# Shaping a minibinder against a Holliday junction resolvase

A leucine, flanked by an aspartate and an arginine, offers a greasy side chain between opposite charges on our target, a viral Holliday junction resolvase. The binder is a helical protein of 75 residues.

Target sequence: MSNAAAAKGTRFETSIVKKLTELTGIKYIRVPLSGASTFAKGDIMIDLRSGKMSNYCIECKSYADDQITGNLLYPGGQVFDQWLEQTFRQATNMSSKPMLIFKKDRGKPIVALDFEVPEVVNQMRVTRKTGTVYLYLFDDVMPLIKDTLYK

Starting binder: DKEAEKAFAEYLKDFDNEELMKALKAAKEQKKKAGPSVAEDIYKQMVLIVERIKKKGGEEGGYLEAALAILKQAQ

In silico complex, binder last:
Amino acid sequence: MSNAAAAKGTRFETSIVKKLTELTGIKYIRVPLSGASTFAKGDIMIDLRSGKMSNYCIECKSYADDQITGNLLYPGGQVFDQWLEQTFRQATNMSSKPMLIFKKDRGKPIVALDFEVPEVVNQMRVTRKTGTVYLYLFDDVMPLIKDTLYK
Amino acid sequence: DKEAEKAFAEYLKDFDNEELMKALKAAKEQKKKAGPSVAEDIYKQMVLIVERIKKKGGEEGGYLEAALAILKQAQ
Repeated sequence: MSNAAAAKGTRFETSIVKKLTELTGIKYIRVPLSGASTFAKGDIMIDLRSGKMSNYCIECKSYADDQITGNLLYPGGQVFDQWLEQTFRQATNMSSKPMLIFKKDRGKPIVALDFEVPEVVNQMRVTRKTGTVYLYLFDDVMPLIKDTLYK
Repeated sequence: DKEAEKAFAEYLKDFDNEELMKALKAAKEQKKKAGPSVAEDIYKQMVLIVERIKKKGGEEGGYLEAALAILKQAQ
């Protein structure tokens, strides 16, 4: 992974931290030393000082190219499937709900949930070997489910 | 492992004892939910939180005694 790619991922995570904190009034942070954390899986967590617990294990993926294409109809090997597998595995390990947040370069963040939010008309249902997810623009779906993000 | 412990210790550096107790209680609840390997990792973090309480003089006000009880309950 290049320094430019790592910096892009950090900027994306930082932007999502800001969005979640503003939306909920609860301080979110990037998981310290992401990928090596011993008590929190995922990329983003609620600051332990808040006294709140996240209901979700949150993964963030920033990638140059769109990963939601017709290539998903082909068997195996797709990057989106790798993201889902990682997200679901980590969520299971934390006994939390999976939440994958991703974007292509110059795109807006998209959220993949394992449940439908039917009030958001602009959605995609994607059924994969790992499971079925529903894709929404972050800004469309998150205000509607914000009260379910923590307990 | 050592890098992760250093990062976590740095994260805790500015917590006061009330915040450390909140973090410890939240970690205990998350440990109850987690799978075995993650639960063991969470326990190690709980130990680090208790060590931070010791360093901040947590004997006053009963913080260390309360923290040790929580740690024992999580074993």

That leucine is the target's L48, and it meets the binder's F8, Y11 and A23. All structures and binding effects here are computed, so experiments might show something different. Each step swaps binder residues in the working design, the best so far, which changes only when a variant improves on it.

## Around target L48 and R49

Step 1. Does the binder attach better after A27→L?

Result: Yes, it is predicted to attach better. Alanine in helix 2 makes no lasting contact, whereas leucine reaches target L48. The added hydrophobic contact probably outweighs a lost hydrogen bond from binder Q30 to the backbone of target M94. L27 joins the working design.

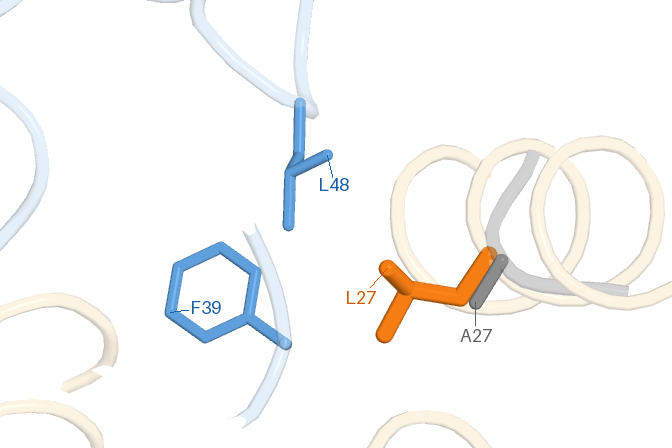
A27→L beside target F39 and L48, with the old side chain gray, the new one orange and target residues blue. The close-ups each come from a single predicted structure, whose polar contacts are dashed; the text follows the consensus of the predictions, so the two can differ.

Step 2. In what direction, if any, does D1→K/Y11→F/F15→M move binding?

Result: Sharply downward, as modelled. In helix 1, F11 still meets target I29, P32 and L48, but lacks the hydroxyl that bonds to target D47 and the L48 backbone. M15 stays against target R49, K1 loses a faint contact, and binder G35 loses its backbone bond to target N93. The missing hydroxyl is a plausible cause, though not an isolated one.

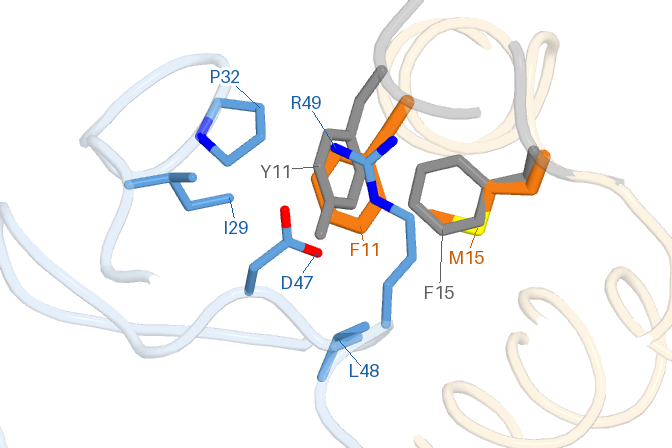
Y11→F/F15→M with target I29, P32, D47, L48 and R49.

Step 3. Tighter or looser binding after L27→V/E29→F/I42→M?

Result: Neither, in the prediction. V27 and F29 keep their respective target partners, L48 and M53, while M42 in helix 3 touches target M94 as well as F39. Together they bring no net gain.

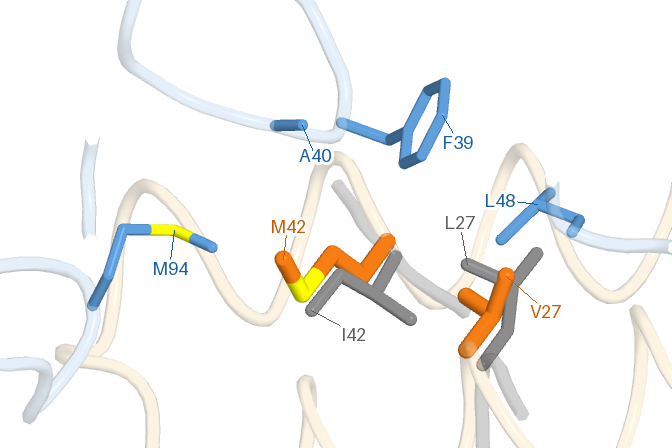
L27→V/I42→M with target F39, L48 and M94.

Step 4. Does E19→F improve attachment?

Result: No, predicted attachment is far poorer. Glutamate in helix 2 lies against target R49, and the variant cannot be placed reliably on the target. An oily ring may be a poor substitute for an acid beside arginine.

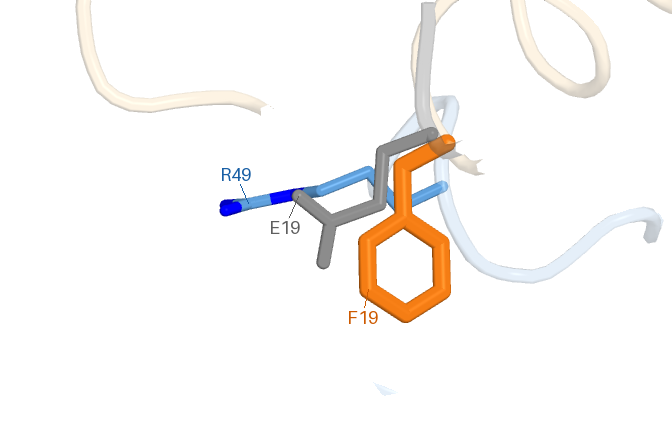
E19→F laid onto the earlier design's pose, beside target R49.

## Toward target N93 and F39

Step 5. Which way, if any, does K28→L/G35→L/I70→K shift binding?

Result: Upward, by prediction. In a binder loop, L35 keeps glycine's backbone hydrogen bond to target N93 and adds packing against T92 and N93. Binder A26 also gains contact with target G51. Positions 28 and 70 have no steady target contact, so L35 is a tempting explanation, but the swaps are not separated. All three carry forward.

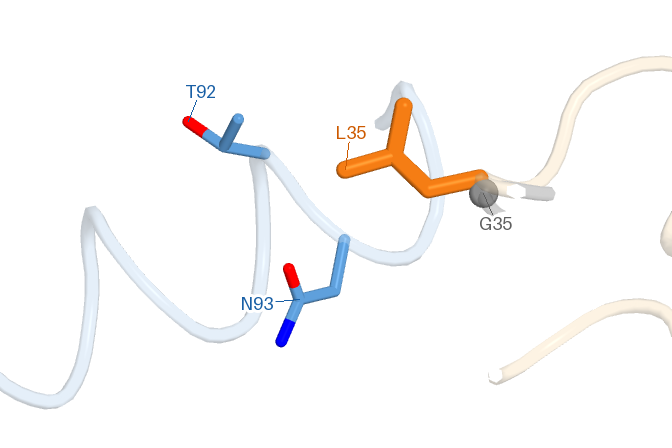
G35→L with target T92 and N93.

Step 6. Is binding tighter or looser with I42→V?

Result: Neither, as computed. Isoleucine only grazes target F39 and M94, while valine settles against F39. Binder F8 and A34 gain contacts too, without evident benefit, so I42 stays.

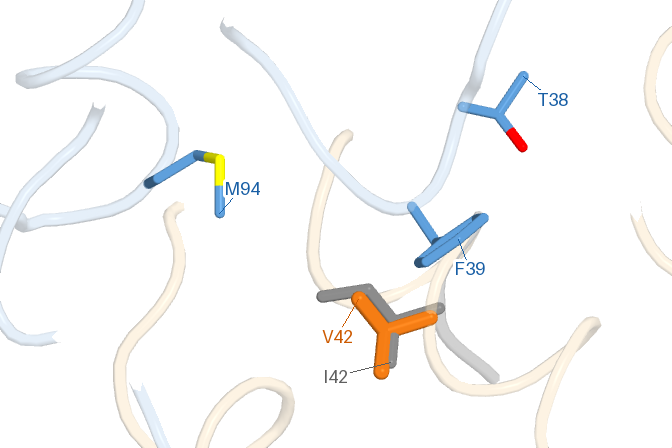
I42→V with target T38, F39 and M94.

## Between target P32 and D47

Step 7. Does the binder hold on better after Y11→V?

Result: No, it is predicted to hold less well. Valine touches only target P32, giving up I29, L48 and tyrosine's hydrogen bonds. It seems too short to span this patch.

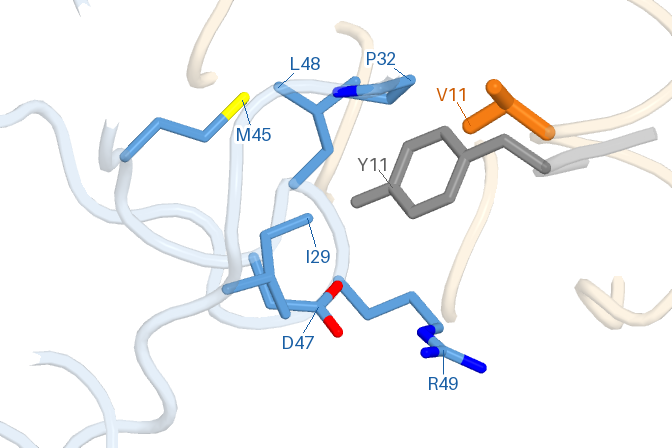
Y11→V with target I29, P32, D47 and L48.

Step 8. Where, if anywhere, does Y11→M take binding?

Result: Downward, in the model. Methionine reaches target P32, F39 and L48, but misses I29 and forms no hydrogen bond. Hydrophobic reach alone apparently cannot replace a hydroxyl-tipped ring.

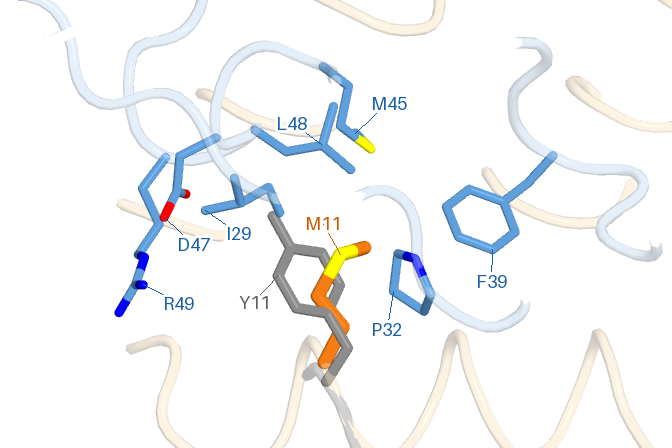
Y11→M with target P32, F39, D47 and L48.

## Along the target's loops

Step 9. Tighter or looser after V38→E?

Result: Neither, by prediction. From helix 3, glutamate keeps valine's contacts with target N93 and M94 and adds a salt bridge to target K41. The cost of drawing charges away from water may cancel their attraction.

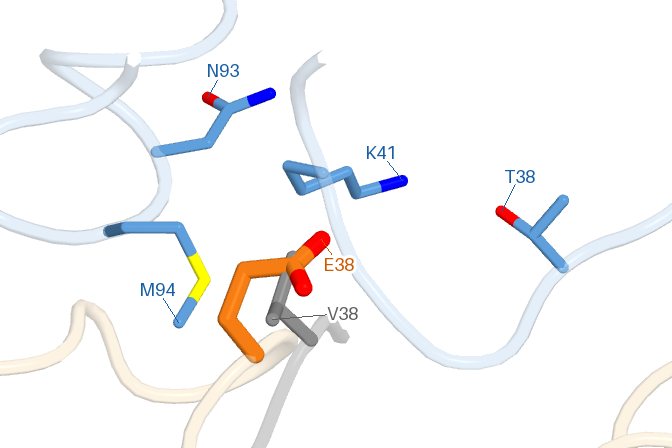
V38→E with target K41, N93 and M94.

Step 10. Does K25→R help the binder attach?

Result: No, modelled attachment is about as before. Lysine in helix 2 brushes target G51, and arginine hydrogen-bonds to its backbone. Water may satisfy that backbone just as well.

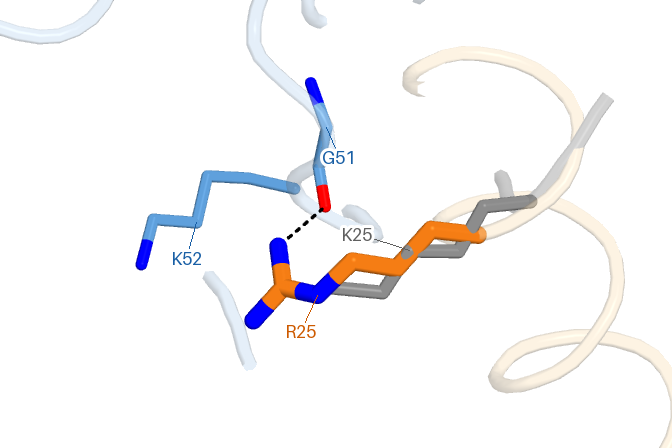
K25→R with target G51 and K52.

Step 11. In what direction, if any, does Q45→D move binding?

Result: Predicted binding stays put. The shorter aspartate in helix 3 still rests on target F39 but loses glutamine's bond to its backbone, while binder F8 gains contact with target L48. That bond appears dispensable here.

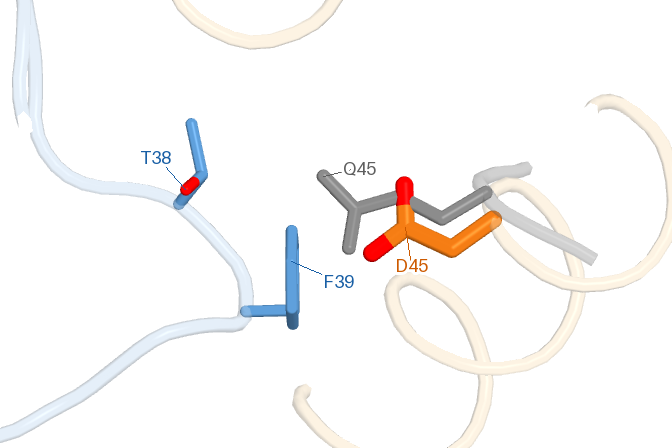
Q45→D with target T38 and F39.

## Beside target D47 and R49

Step 12. Does Y11→K tighten or loosen binding?

Result: It is expected to loosen it greatly. No trustworthy arrangement of the complex emerges, so lysine's contacts are unknown. A flexible, charged chain presumably suits target I29, P32 and L48 poorly, even with acidic D47 nearby.

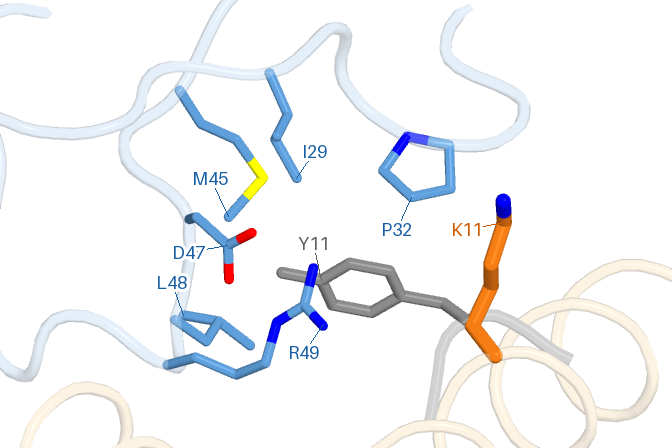
Y11→K with target I29, P32, D47 and L48.

Step 13. Is attachment better after E19→D?

Result: No, it is computed to be much the same. Either acid lies against target R49, suggesting that charge matters more here than exact length.

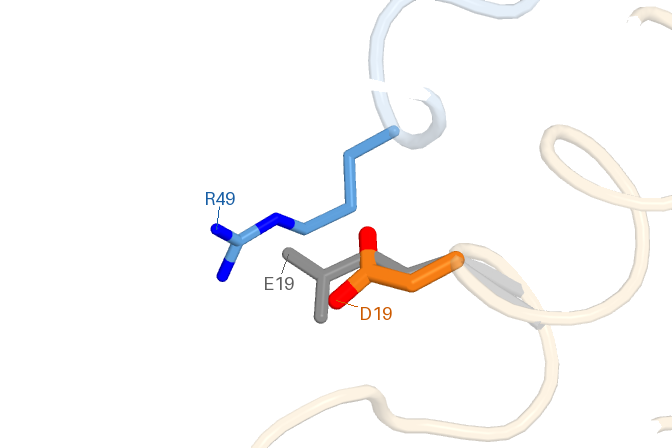
E19→D with target R49.

## Near target S37 and T38

Step 14. Which way, if any, does D41→I push binding?

Result: In no direction, as modelled. Aspartate in helix 3 only skims target S37 and T38, and isoleucine finds no stable partner. The position looks peripheral.

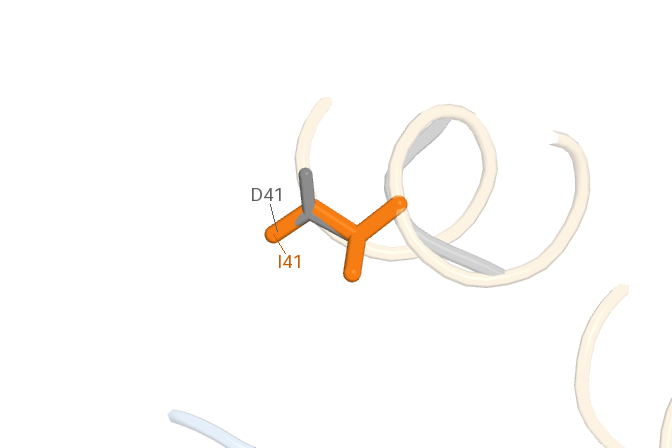
D41→I with the old binder laid onto the new pose and no target residue near enough to draw.

## From target D47 to M53

Step 15. Tighter or looser binding with F15→Y?

Result: Neither, really, in the prediction. This loop residue keeps its ring against target R49 and adds a hydrogen bond to target D47, while binder K25 bonds to the target's G51 backbone. The extra bonds bring no clear advantage, so F15 stays.

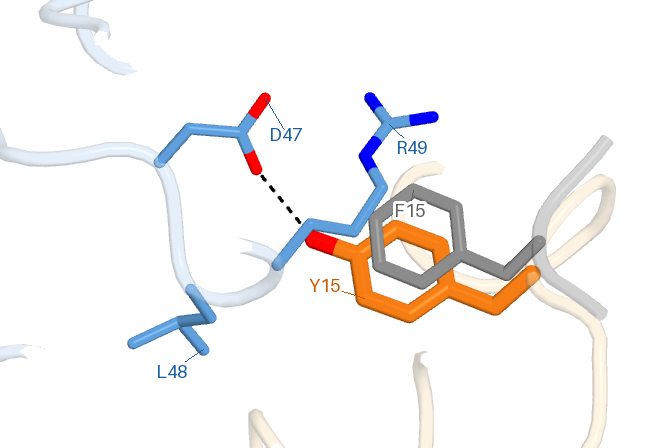
F15→Y with target D47, L48 and R49.

Step 16. Does the binder attach better after A26→V?

Result: Yes, predicted attachment improves. Alanine in helix 2 meets only target G51, whereas valine also reaches L48, K52 and M53. Its branched side chain probably fills spare room, outweighing binder Q45's lost packing against target F39. V26 enters the working design.

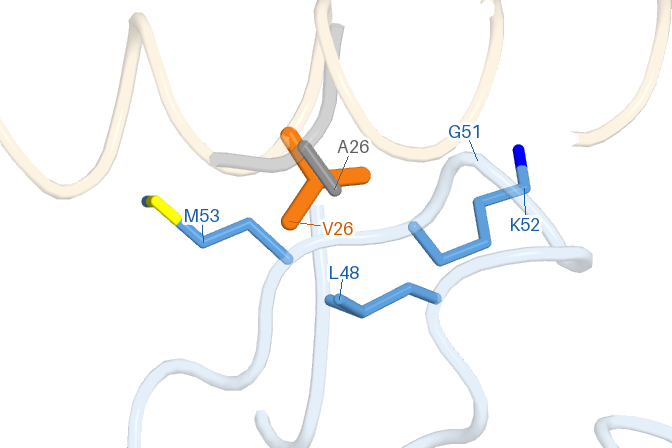
A26→V with target L48, G51, K52 and M53.

## Across from the binder's first helix and the loop after it

Step 17. In what direction, if any, does E3→D/A4→S/Y11→D move binding?

Result: Downward, as computed. D3 loses a hydrogen bond to target S34, S4 gains one to target S37, and D11 trades all of tyrosine's contacts for a bond to S34. Other contacts shift too. Losing tyrosine fits the earlier declines, although the other swaps may contribute.

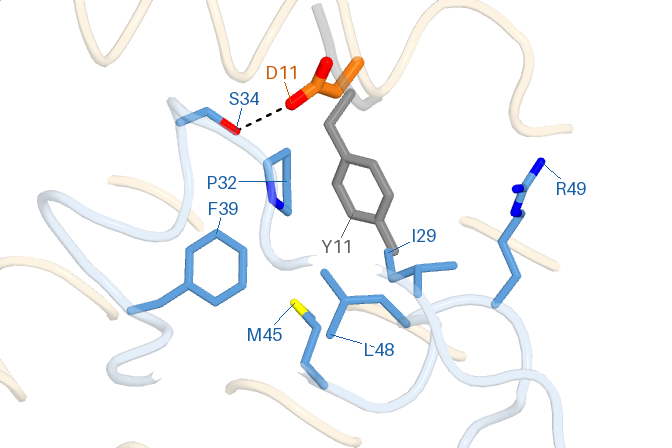
Y11→D with target I29, P32, S34, F39 and L48.

Step 18. Tighter or looser after A7→S/E19→K/A34→I?

Result: Looser, by prediction. Alanine at position 7 nestles against target L33, S34 and F39, while serine merely grazes P32. K19 brings a positive charge against target R49, and I34 leans on target M94. Lost packing or charge repulsion could each be responsible.

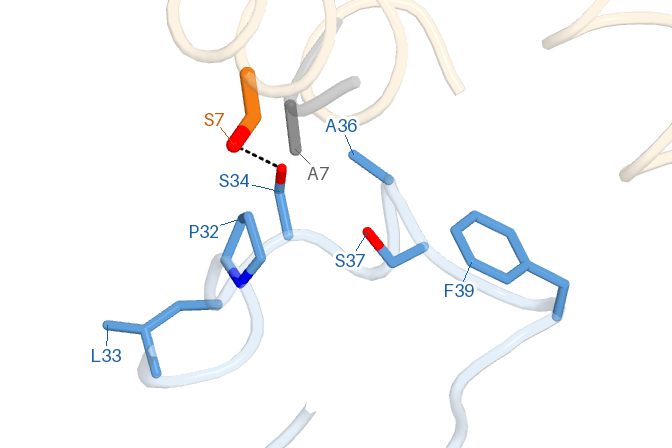
A7→S with target P32, L33, S34 and F39.

Step 19. Does F15→V improve attachment?

Result: No, modelled attachment is much weaker. Valine still touches target R49, but binder E3 and A7 lose target S34, and binder Y11 loses target F39. An aromatic ring here may help seat helix 1.

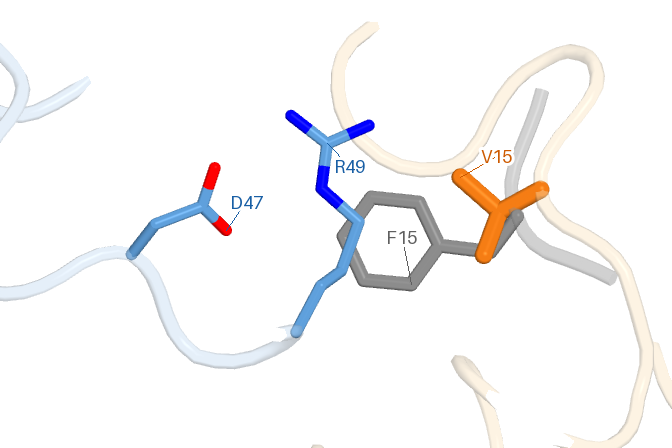
F15→V with target D47 and R49.

## The whole interface

The best design comes from step 16 and carries A26→V/L27 in helix 2 along with K28→L/G35→L/I70→K. It is predicted to bind far better than the start, with a confidently modelled interface.

Final binder: DKEAEKAFAEYLKDFDNEELMKALKVLLEQKKKALPSVAEDIYKQMVLIVERIKKKGGEEGGYLEAALAKLKQAQ

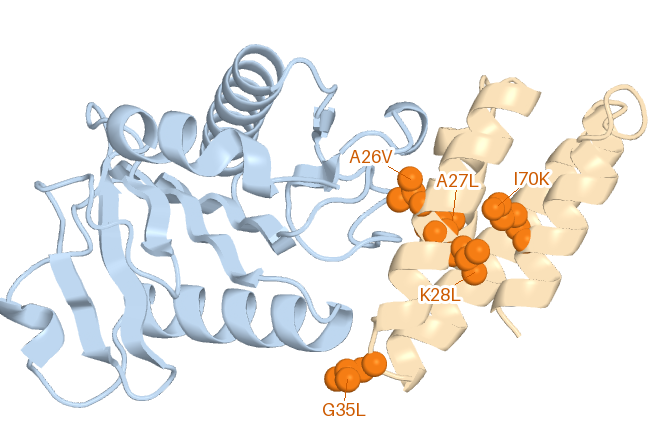
The final complex, with the target pale blue, the binder pale orange and side chains that differ from the start as orange spheres.

The predictions favor surrounding target L48 with nonpolar side chains, including the binder's V26 and L27, each an improvement on its own. At binder position 11 they favor tyrosine, whose ring covers target I29, P32, F39 and L48 while its hydroxyl bonds to D47 and the L48 backbone. Beside target R49, they favor an aromatic ring at binder position 15 and an acid at 19. Binder A7 by target L33 and binder L35 by target N93 also seem worth keeping, though that evidence comes from combined swaps.

They argue against replacing Y11, shrinking position 15 to valine or putting phenylalanine at 19. Extra polar bonds from binder positions 15, 25 and 38 leave predicted binding about level, so closer hydrophobic packing around target L48 looks the more promising route.